User: The target is a bacterial protein annotated as nucleotidyltransferase substrate binding protein-like, possibly one domain of a longer chain: MSEISIEPLKLTIAALEQGLSEHEQYPQLLTVRDGVIQRFEIAMDVSRQLLIRVLKEVFFIEEASARKDTFREAAQVGLFADVEAWLGYLAARNRTSHTYDSAIADQVFAHIPSFLPDARDLYQRLLRHVA
The binder is a nanobody of 119 residues, and this is the starting sequence: QVQLQESGGGLVQAGGSLRLSCAASGSTISTYLMGWYRQAPGKLRELVAAIFPNGFTIYADSVKGRFTISRDNAKNTVYLQMNSLKAEDTAVYYCNAFDLESGTGNEYWGQGTQVTVSS

Folding the sequences together gives this model.
Amino acid sequence: MSEISIEPLKLTIAALEQGLSEHEQYPQLLTVRDGVIQRFEIAMDVSRQLLIRVLKEVFFIEEASARKDTFREAAQVGLFADVEAWLGYLAARNRTSHTYDSAIADQVFAHIPSFLPDARDLYQRLLRHVA
Amino acid sequence: QVQLQESGGGLVQAGGSLRLSCAASGSTISTYLMGWYRQAPGKLRELVAAIFPNGFTIYADSVKGRFTISRDNAKNTVYLQMNSLKAEDTAVYYCNAFDLESGTGNEYWGQGTQVTVSS
Repeated sequence: MSEISIEPLKLTIAALEQGLSEHEQYPQLLTVRDGVIQRFEIAMDVSRQLLIRVLKEVFFIEEASARKDTFREAAQVGLFADVEAWLGYLAARNRTSHTYDSAIADQVFAHIPSFLPDARDLYQRLLRHVA
Repeated sequence: QVQLQESGGGLVQAGGSLRLSCAASGSTISTYLMGWYRQAPGKLRELVAAIFPNGFTIYADSVKGRFTISRDNAKNTVYLQMNSLKAEDTAVYYCNAFDLESGTGNEYWGQGTQVTVSS
């Protein structure tokens, strides 16, 4: 129980906040946009890994075979307010391999401002179970 | 699976420098989120610095501009260069590894190394 650290999620949220702040100052710089997208990709991967571990060790739910099932199980145990939003973030994360296409990059980027407060909410809910 | 061993701690005068090392064994750390944390007596463990697999770094406000985290994947080692040390930097420093890729979410801690800054 106490061996689960949620600090990696806090770190990725901080990295994403910094990236969005930089993008706000330099919205025309594609390298800044791409950096934000990369940090979003990392934050989603960290979130998924933490969910798998918390579901197994706190809620005794083994990892599902599909990524969507992990997020649905997490919602059922109260780790998200809005599972449909998180499934949208997962779909956007899965498209990050195609963000060499600027239109796809912009589509993925559009999810990130709403993801940030939802990631903070997840962090706070995880604190109640593992802190 | 992953074992982390910190080294490089010790006693140093205020204004001095130290370099901490965290050597990893059992697995490569190139895909891990690596971090340095510290814990002073009677306080909670707190983040000092972290480095992501892509090289992005994060620092606590209290150390920003003074400390630098780096990684050497060939040596499977993470470093913390600590400059302009202050008495409030006195703590046990811990290395941390978080597995981003394996789907297990495993996290590993070192045993810690003491840093003491005298005035």
Where does the nanobody sit on the target?

Reply: It sits mostly on target helices. Numbering here runs straight along each chain. In the binder's CDR2, F52 and I58 pack against the target's L11, with F52 also on T12 and I42 and I58 also on A15. N54 hydrogen-bonds to the target's Q38, and F56 covers A15 and R39. In CDR3, F98 and L100 meet a patch that includes P8 and V46, G103 to G105 offer backbone hydrogen bonds to Q49, and E107 bonds to S5. In CDR1, L33 touches P8. All of this is computed: the structures are models, and each effect on binding is a model's prediction that no experiment has checked.

User: Start with L33V/F56P. Does this double replacement weaken the interaction between the binder and the target?

Reply: Yes, the predicted interaction is much weaker, so the starting design remains the parent. Before the change, L33 packs on the target's P8, and F56 lies over A15 and R39. Afterwards the model can't place the binder reliably, so there are no new contacts to read. Proline lacks phenylalanine's aromatic ring, which may cost contact with A15 and R39, but the two replacements come together and their shares can't be separated.

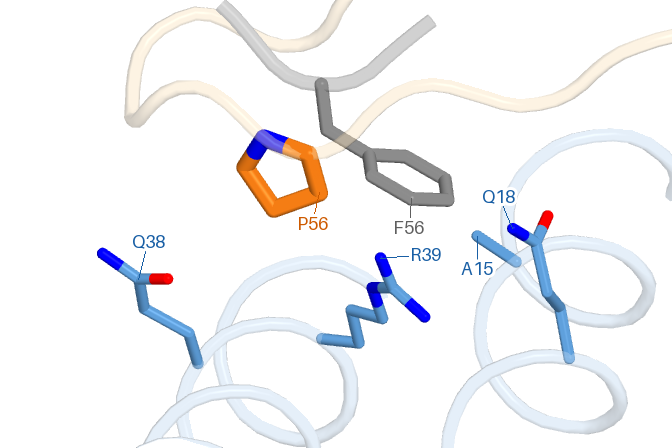
F56P, with the old side chain in gray, the new one in orange and the target's A15, Q18, Q38 and R39 in blue. Only one of the repeated predictions is pictured each time, with dashes for its possible hydrogen bonds; the description keeps to bonds found in a majority of the models.

User: Is the N54G variant predicted to strengthen or weaken binding to the target?

Reply: Predicted to strengthen it, so N54G becomes the parent. That is surprising on paper: N54 hydrogen-bonds to the target's Q38, while G54 makes no lasting contact. Elsewhere the exchange is mixed. I58 reaches A14 and L100 moves from V46 to I42, but F98 loses L50 and G105 loses its backbone bond to Q49. The contacts don't clearly explain the gain; perhaps the small glycine lets the neighboring residues settle better.

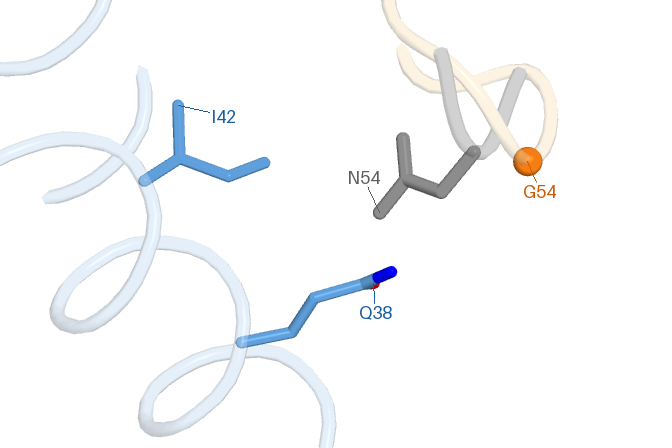
N54G, shown with the target's Q38 and I42.

User: Tell me whether the L100G variant gains or loses affinity for the target.

Reply: It loses affinity by a wide margin in the prediction, and the parent stays. L100, in CDR3, packs on the target's I42. G100 only grazes D45 and Q49, and I58 also lets go of A14 and A15. Glycine has no side chain to fill the space, so the likely reason is lost hydrophobic contact at I42.

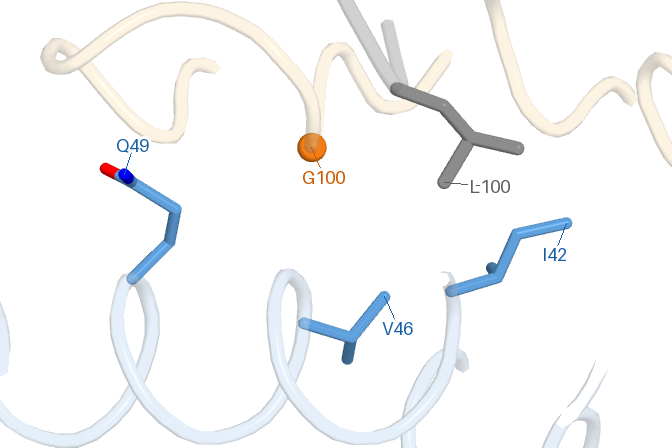
L100G, shown with the target's I42, V46 and Q49.

User: Does F56Y weaken the interaction? It adds only a hydroxyl.

Reply: Yes, the model expects weaker binding, and F56 is kept. The local contacts look good: Y56 still covers the target's A15, Q18 and R39, and it adds a hydrogen bond to Q18. F98 and L100 regain L50 and V46, while I58 loses A14. Nothing here accounts plainly for the loss. One possibility is that burying a polar hydroxyl costs more than the new bond returns.

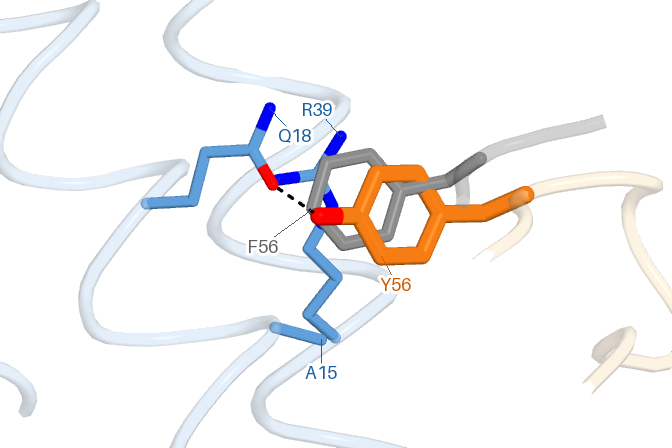
F56Y, shown with the target's A15, Q18 and R39.

User: Is the A50V/F56L variant predicted to strengthen or weaken binding?

Reply: Predicted to weaken it, so the parent is unchanged. A50 packs on the target's L11, whereas V50 hardly makes contact there. At position 56, leucine keeps R39 but gives up A15 and Q18. L33 also loses L11, I58 loses A14, and L100 trades I42 for V46, while F98 gains L50. Leucine is smaller than phenylalanine and not aromatic, which may explain the thinner cover at 56, though the pair can't be split into separate effects.

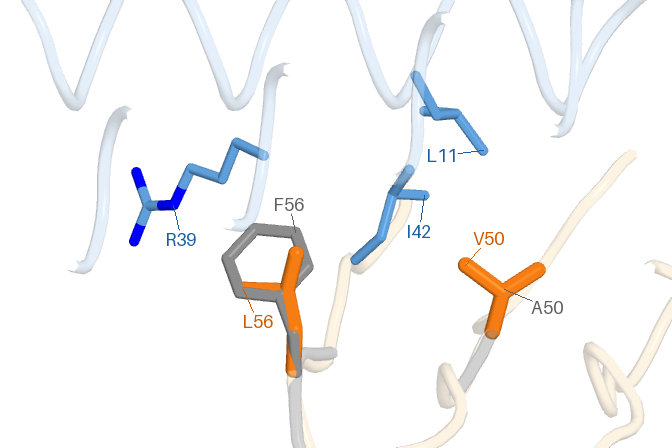
A50V/F56L, with the old binder laid onto the new pose and the target's L11, R39 and I42 drawn.

User: Does F98W gain or lose affinity for the target?

Reply: It gains affinity in the prediction, and W98 is carried forward. In the parent, F98 packs on the target's P8. W98 keeps P8 and also covers Q49, while Y37 picks up a hydrogen bond to E7. The one listed loss is I58 leaving L11. Tryptophan's larger aromatic surface probably helps it span both P8 and Q49.

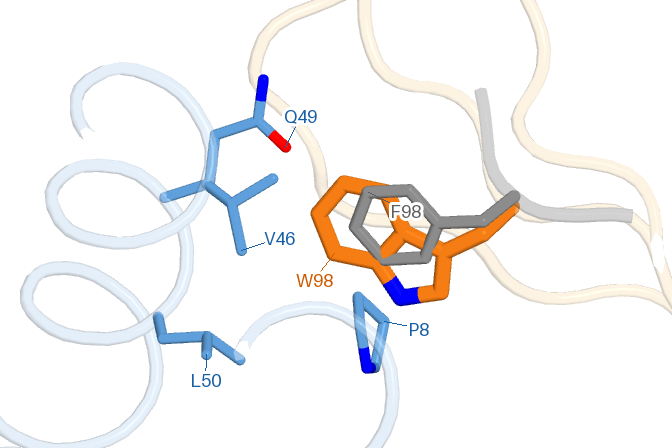
F98W, shown with the target's P8, V46, Q49 and L50.

User: Now L33I/L100H, made on the W98 parent. Does it weaken the interaction?

Reply: No, the interaction is predicted to tighten, and both replacements join the parent. L33 packs on the target's P8 and L11; I33 packs on I42 instead. H100 keeps L100's contact with I42 and its backbone bond to Q49, then adds packing and a hydrogen bond to D45. A50 and I58 now touch L11 and P53 touches I42, although I58 drops A14 and A15 and Y37 loses its bond to E7. A polar histidine beside an acidic residue is a sensible match, but the gain belongs to the pair.

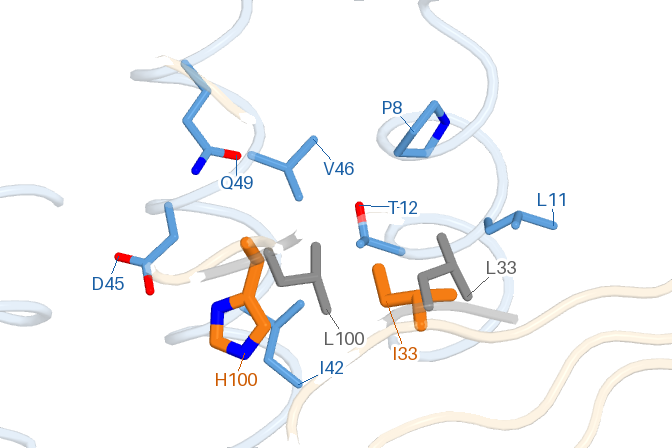
L33I/L100H, shown with the target's P8, L11, T12, I42, D45, V46 and Q49.

User: Is I58L predicted to strengthen or weaken binding?

Reply: Neither; predicted binding stays about the same, and the parent keeps I58. The isoleucine packs on the target's L11, and L58 does too while also reaching A14. The two side chains are equally greasy and similar in size, which probably explains why the swap matters so little.

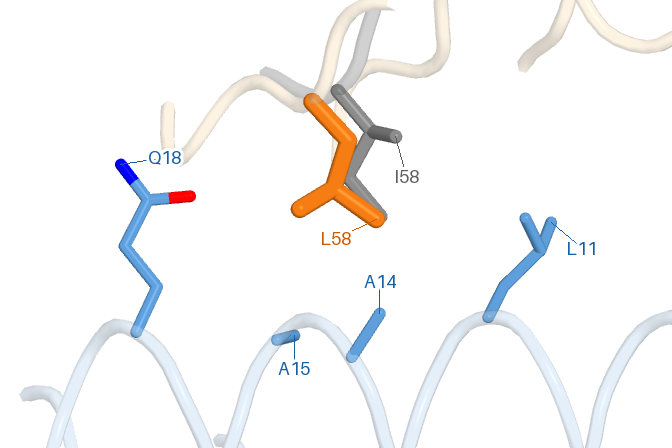
I58L, shown with the target's L11, A14, A15 and Q18.

User: What about P53M: does it gain or lose affinity?

Reply: It is predicted to lose a great deal of affinity, and P53 stays. Methionine still packs on the target's I42, as proline does, so the damage shows up elsewhere. I33 loses I42, and D99 and S102 lose their backbone bonds to Q49. New contacts from Y37 to E7 and from I58 to A14 and A15 don't make up for it. The longer, more flexible side chain may push its neighbors out of place.

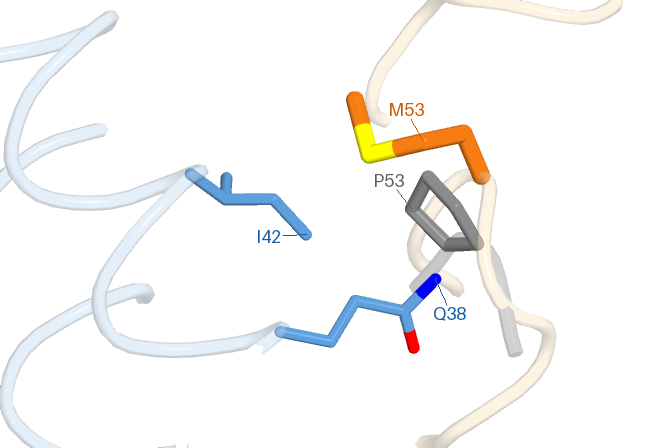
P53M, shown with the target's Q38 and I42.

User: Does F52D/G54V weaken the interaction between the binder and the target?

Reply: No, the predicted interaction is essentially unaffected, and the parent stays. That is unexpected, because F52 packs on the target's L11, T12, A15 and I42, while D52 keeps only L11. At 54, valine brushes Q38 much as glycine does. I33 loses I42, A50 loses L11, and F56 swaps R39 for L11. In return, Y37 bonds to S5 and L47 packs on E7. These gains may offset the losses, but the contacts don't settle it.

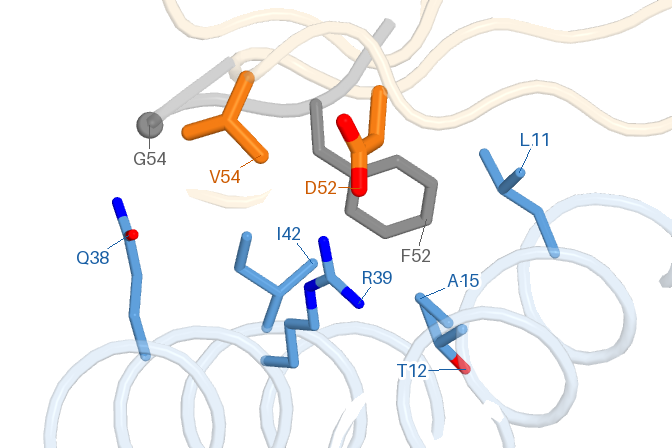
F52D/G54V, shown with the target's L11, T12, A15, Q38, R39 and I42.

User: Is the T104S variant predicted to strengthen or weaken binding?

Reply: Neither; the model sees about the same binding, and T104 remains. Threonine packs on the target's I52 and R53, and serine keeps only I52. Serine is threonine without a methyl group, so a small loss of contact fits, and it seems to matter little here.

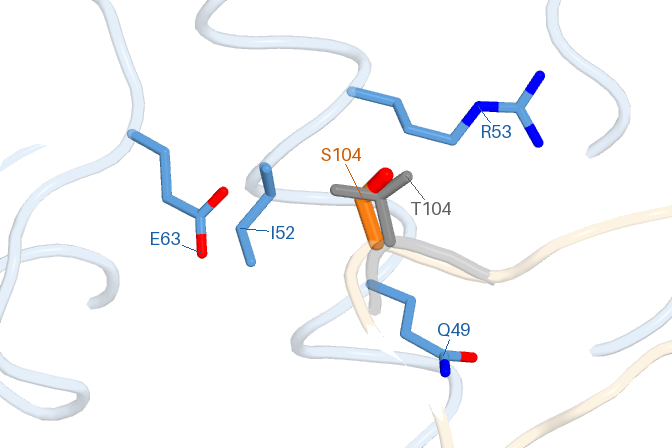
T104S, shown with the target's Q49, I52, R53 and E63.

User: Tell me whether P53Y gains or loses affinity for the target.

Reply: It loses affinity, again by a large predicted margin, so the parent holds. Y53 still packs on the target's I42, but I33 no longer does, and both W98 and D99 lose hydrogen bonds to Q49. New contacts from I58 to A15 and W98 to V46, plus a backbone bond from G103 to Q49, don't compensate. As with P53M, a bulkier side chain keeps the local contact while its neighbors lose theirs, so crowding is a reasonable guess.

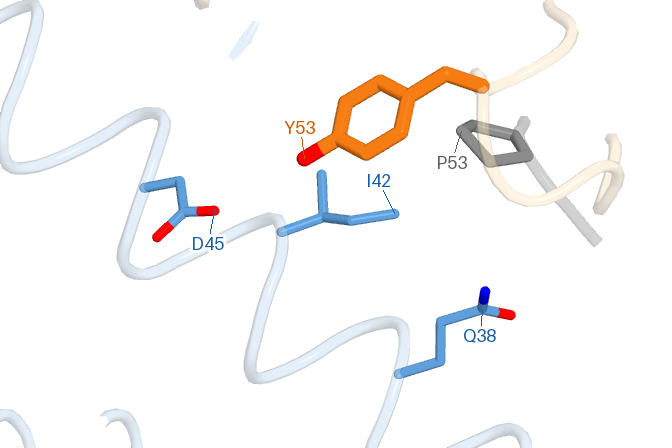
P53Y, shown with the target's Q38, I42 and D45.

User: Does G103S/T104A weaken the interaction?

Reply: No, predicted binding is about the same, and the parent is kept. G103 only skims the target's R48 and Q49, whereas S103 forms a hydrogen bond to E63. Next to it, T104 packs on I52 and R53, but A104 is reduced to slight contact with Q49 and R53. The new polar contact and the lost packing may cancel out, though the pair doesn't show each share.

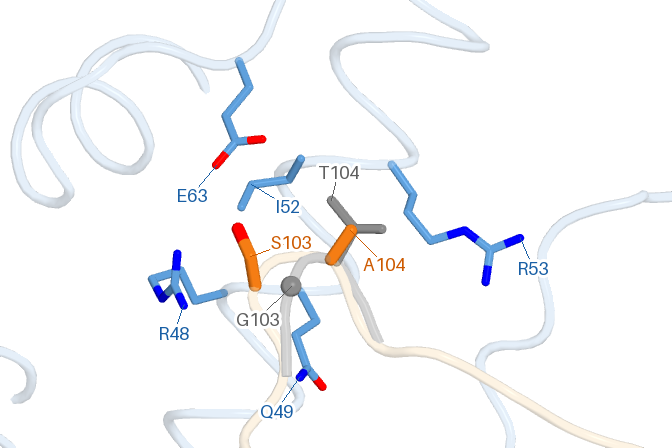
G103S/T104A, shown with the target's R48, Q49, I52, R53 and E63.

User: Is I58L/G103R, on the same parent, predicted to strengthen or weaken binding?

Reply: Predicted to strengthen it, and both replacements are carried forward. L58 again packs on the target's L11 and A14. R103 packs on E63, forms a salt bridge with it, and makes a backbone bond to R48; G105 gains a backbone bond to R53. I58L alone left this parent about level, so the improvement probably depends on G103R, where a positive side chain meets a negative one.

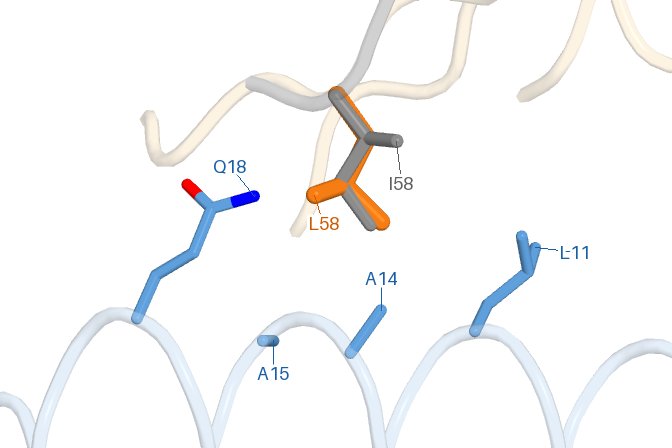
I58L, from the I58L/G103R variant, shown with the target's L11, A14, A15 and Q18.

User: Does I33H/L58A gain or lose affinity for the target?

Reply: It is predicted to lose affinity heavily, so the parent stays. I33 packs on the target's I42, and L58 on L11 and A14. With both replaced, the model finds no dependable placement, so the new contacts are unknown. Histidine is more polar than isoleucine and alanine much smaller than leucine, so lost hydrophobic contact is a fair inference, but neither change can be blamed alone.

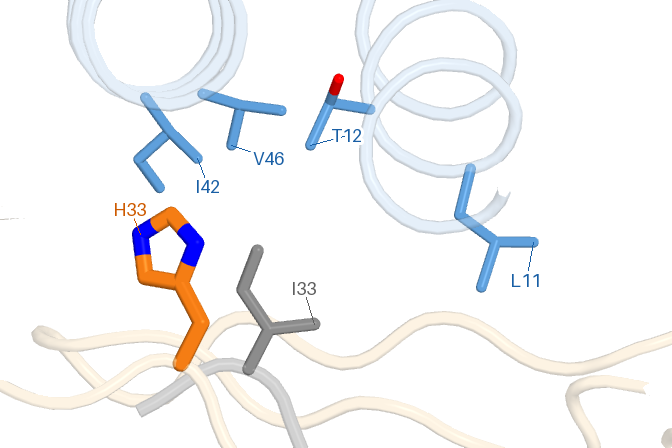
I33H, shown with the target's L11, T12, I42 and V46.

User: And G105N: does it weaken the interaction?

Reply: No, the predicted interaction is essentially unchanged, and G105 is kept. Glycine's backbone bonds to the target's R53, while N105 has no lasting contact. R103 loses its packing on E63 and its backbone bond to R48, and now lies near that like-charged residue. Against this, N106 packs on Q49 and E107 bonds to S5. These shifts may roughly balance.

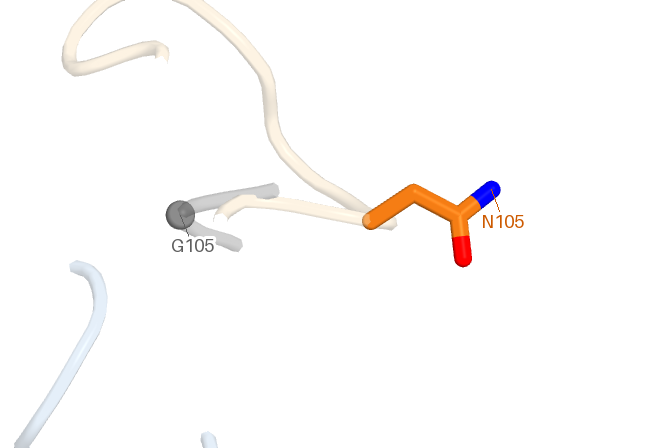
G105N, with the old binder laid onto the new pose and no target residue close enough to be drawn.

User: Which design ends up best, and what does this target want from a binder?

Reply: The best design carries N54G, F98W, L33I, L100H, I58L and G103R, and its predicted binding is far better than the start's: QVQLQESGGGLVQAGGSLRLSCAASGSTISTYIMGWYRQAPGKLRELVAAIFPGGFTLYADSVKGRFTISRDNAKNTVYLQMNSLKAEDTAVYYCNAWDHESRTGNEYWGQGTQVTVSS

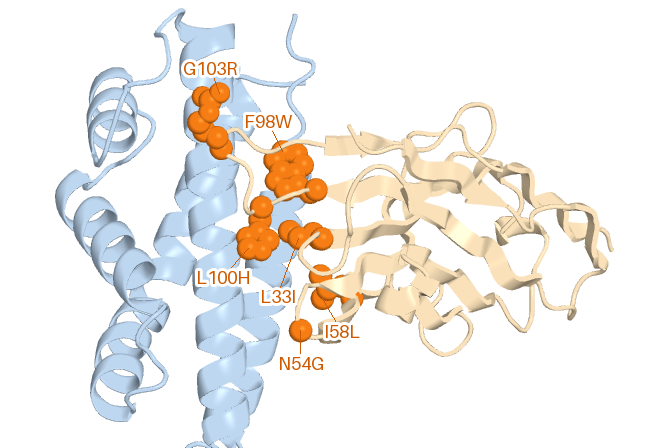
The whole final complex, with the target in pale blue, the binder in pale orange and the side chains that differ from the start as orange spheres.

Reply: The predictions favor a greasy CDR2 and CDR1 surface over the target's L11, A14, A15 and I42, flanked by a CDR3 that adds polar and charged contacts. At 58, isoleucine and leucine serve equally well. At 56, phenylalanine is the safest choice, since tyrosine alone is worse and leucine and proline fare badly in pairs. Proline at 53 is worth keeping: methionine and tyrosine both cost a lot. Glycine at 54 beats asparagine, despite the lost bond to Q38.

In CDR3, tryptophan at 98 suits P8 and Q49. Position 100 needs a side chain that reaches I42, and histidine can also engage D45, though its benefit was seen only together with I33. Arginine at 103 appears to pay by pairing with E63. Positions 104 and 105 look tolerant of small changes. Position 52 is less clear, because aspartate was tolerated there only alongside valine at 54.

What to avoid, on these predictions, is bulk at 53, an empty position 100, and the combination of histidine at 33 with alanine at 58. A new hydrogen bond is no guarantee either, as F56Y shows.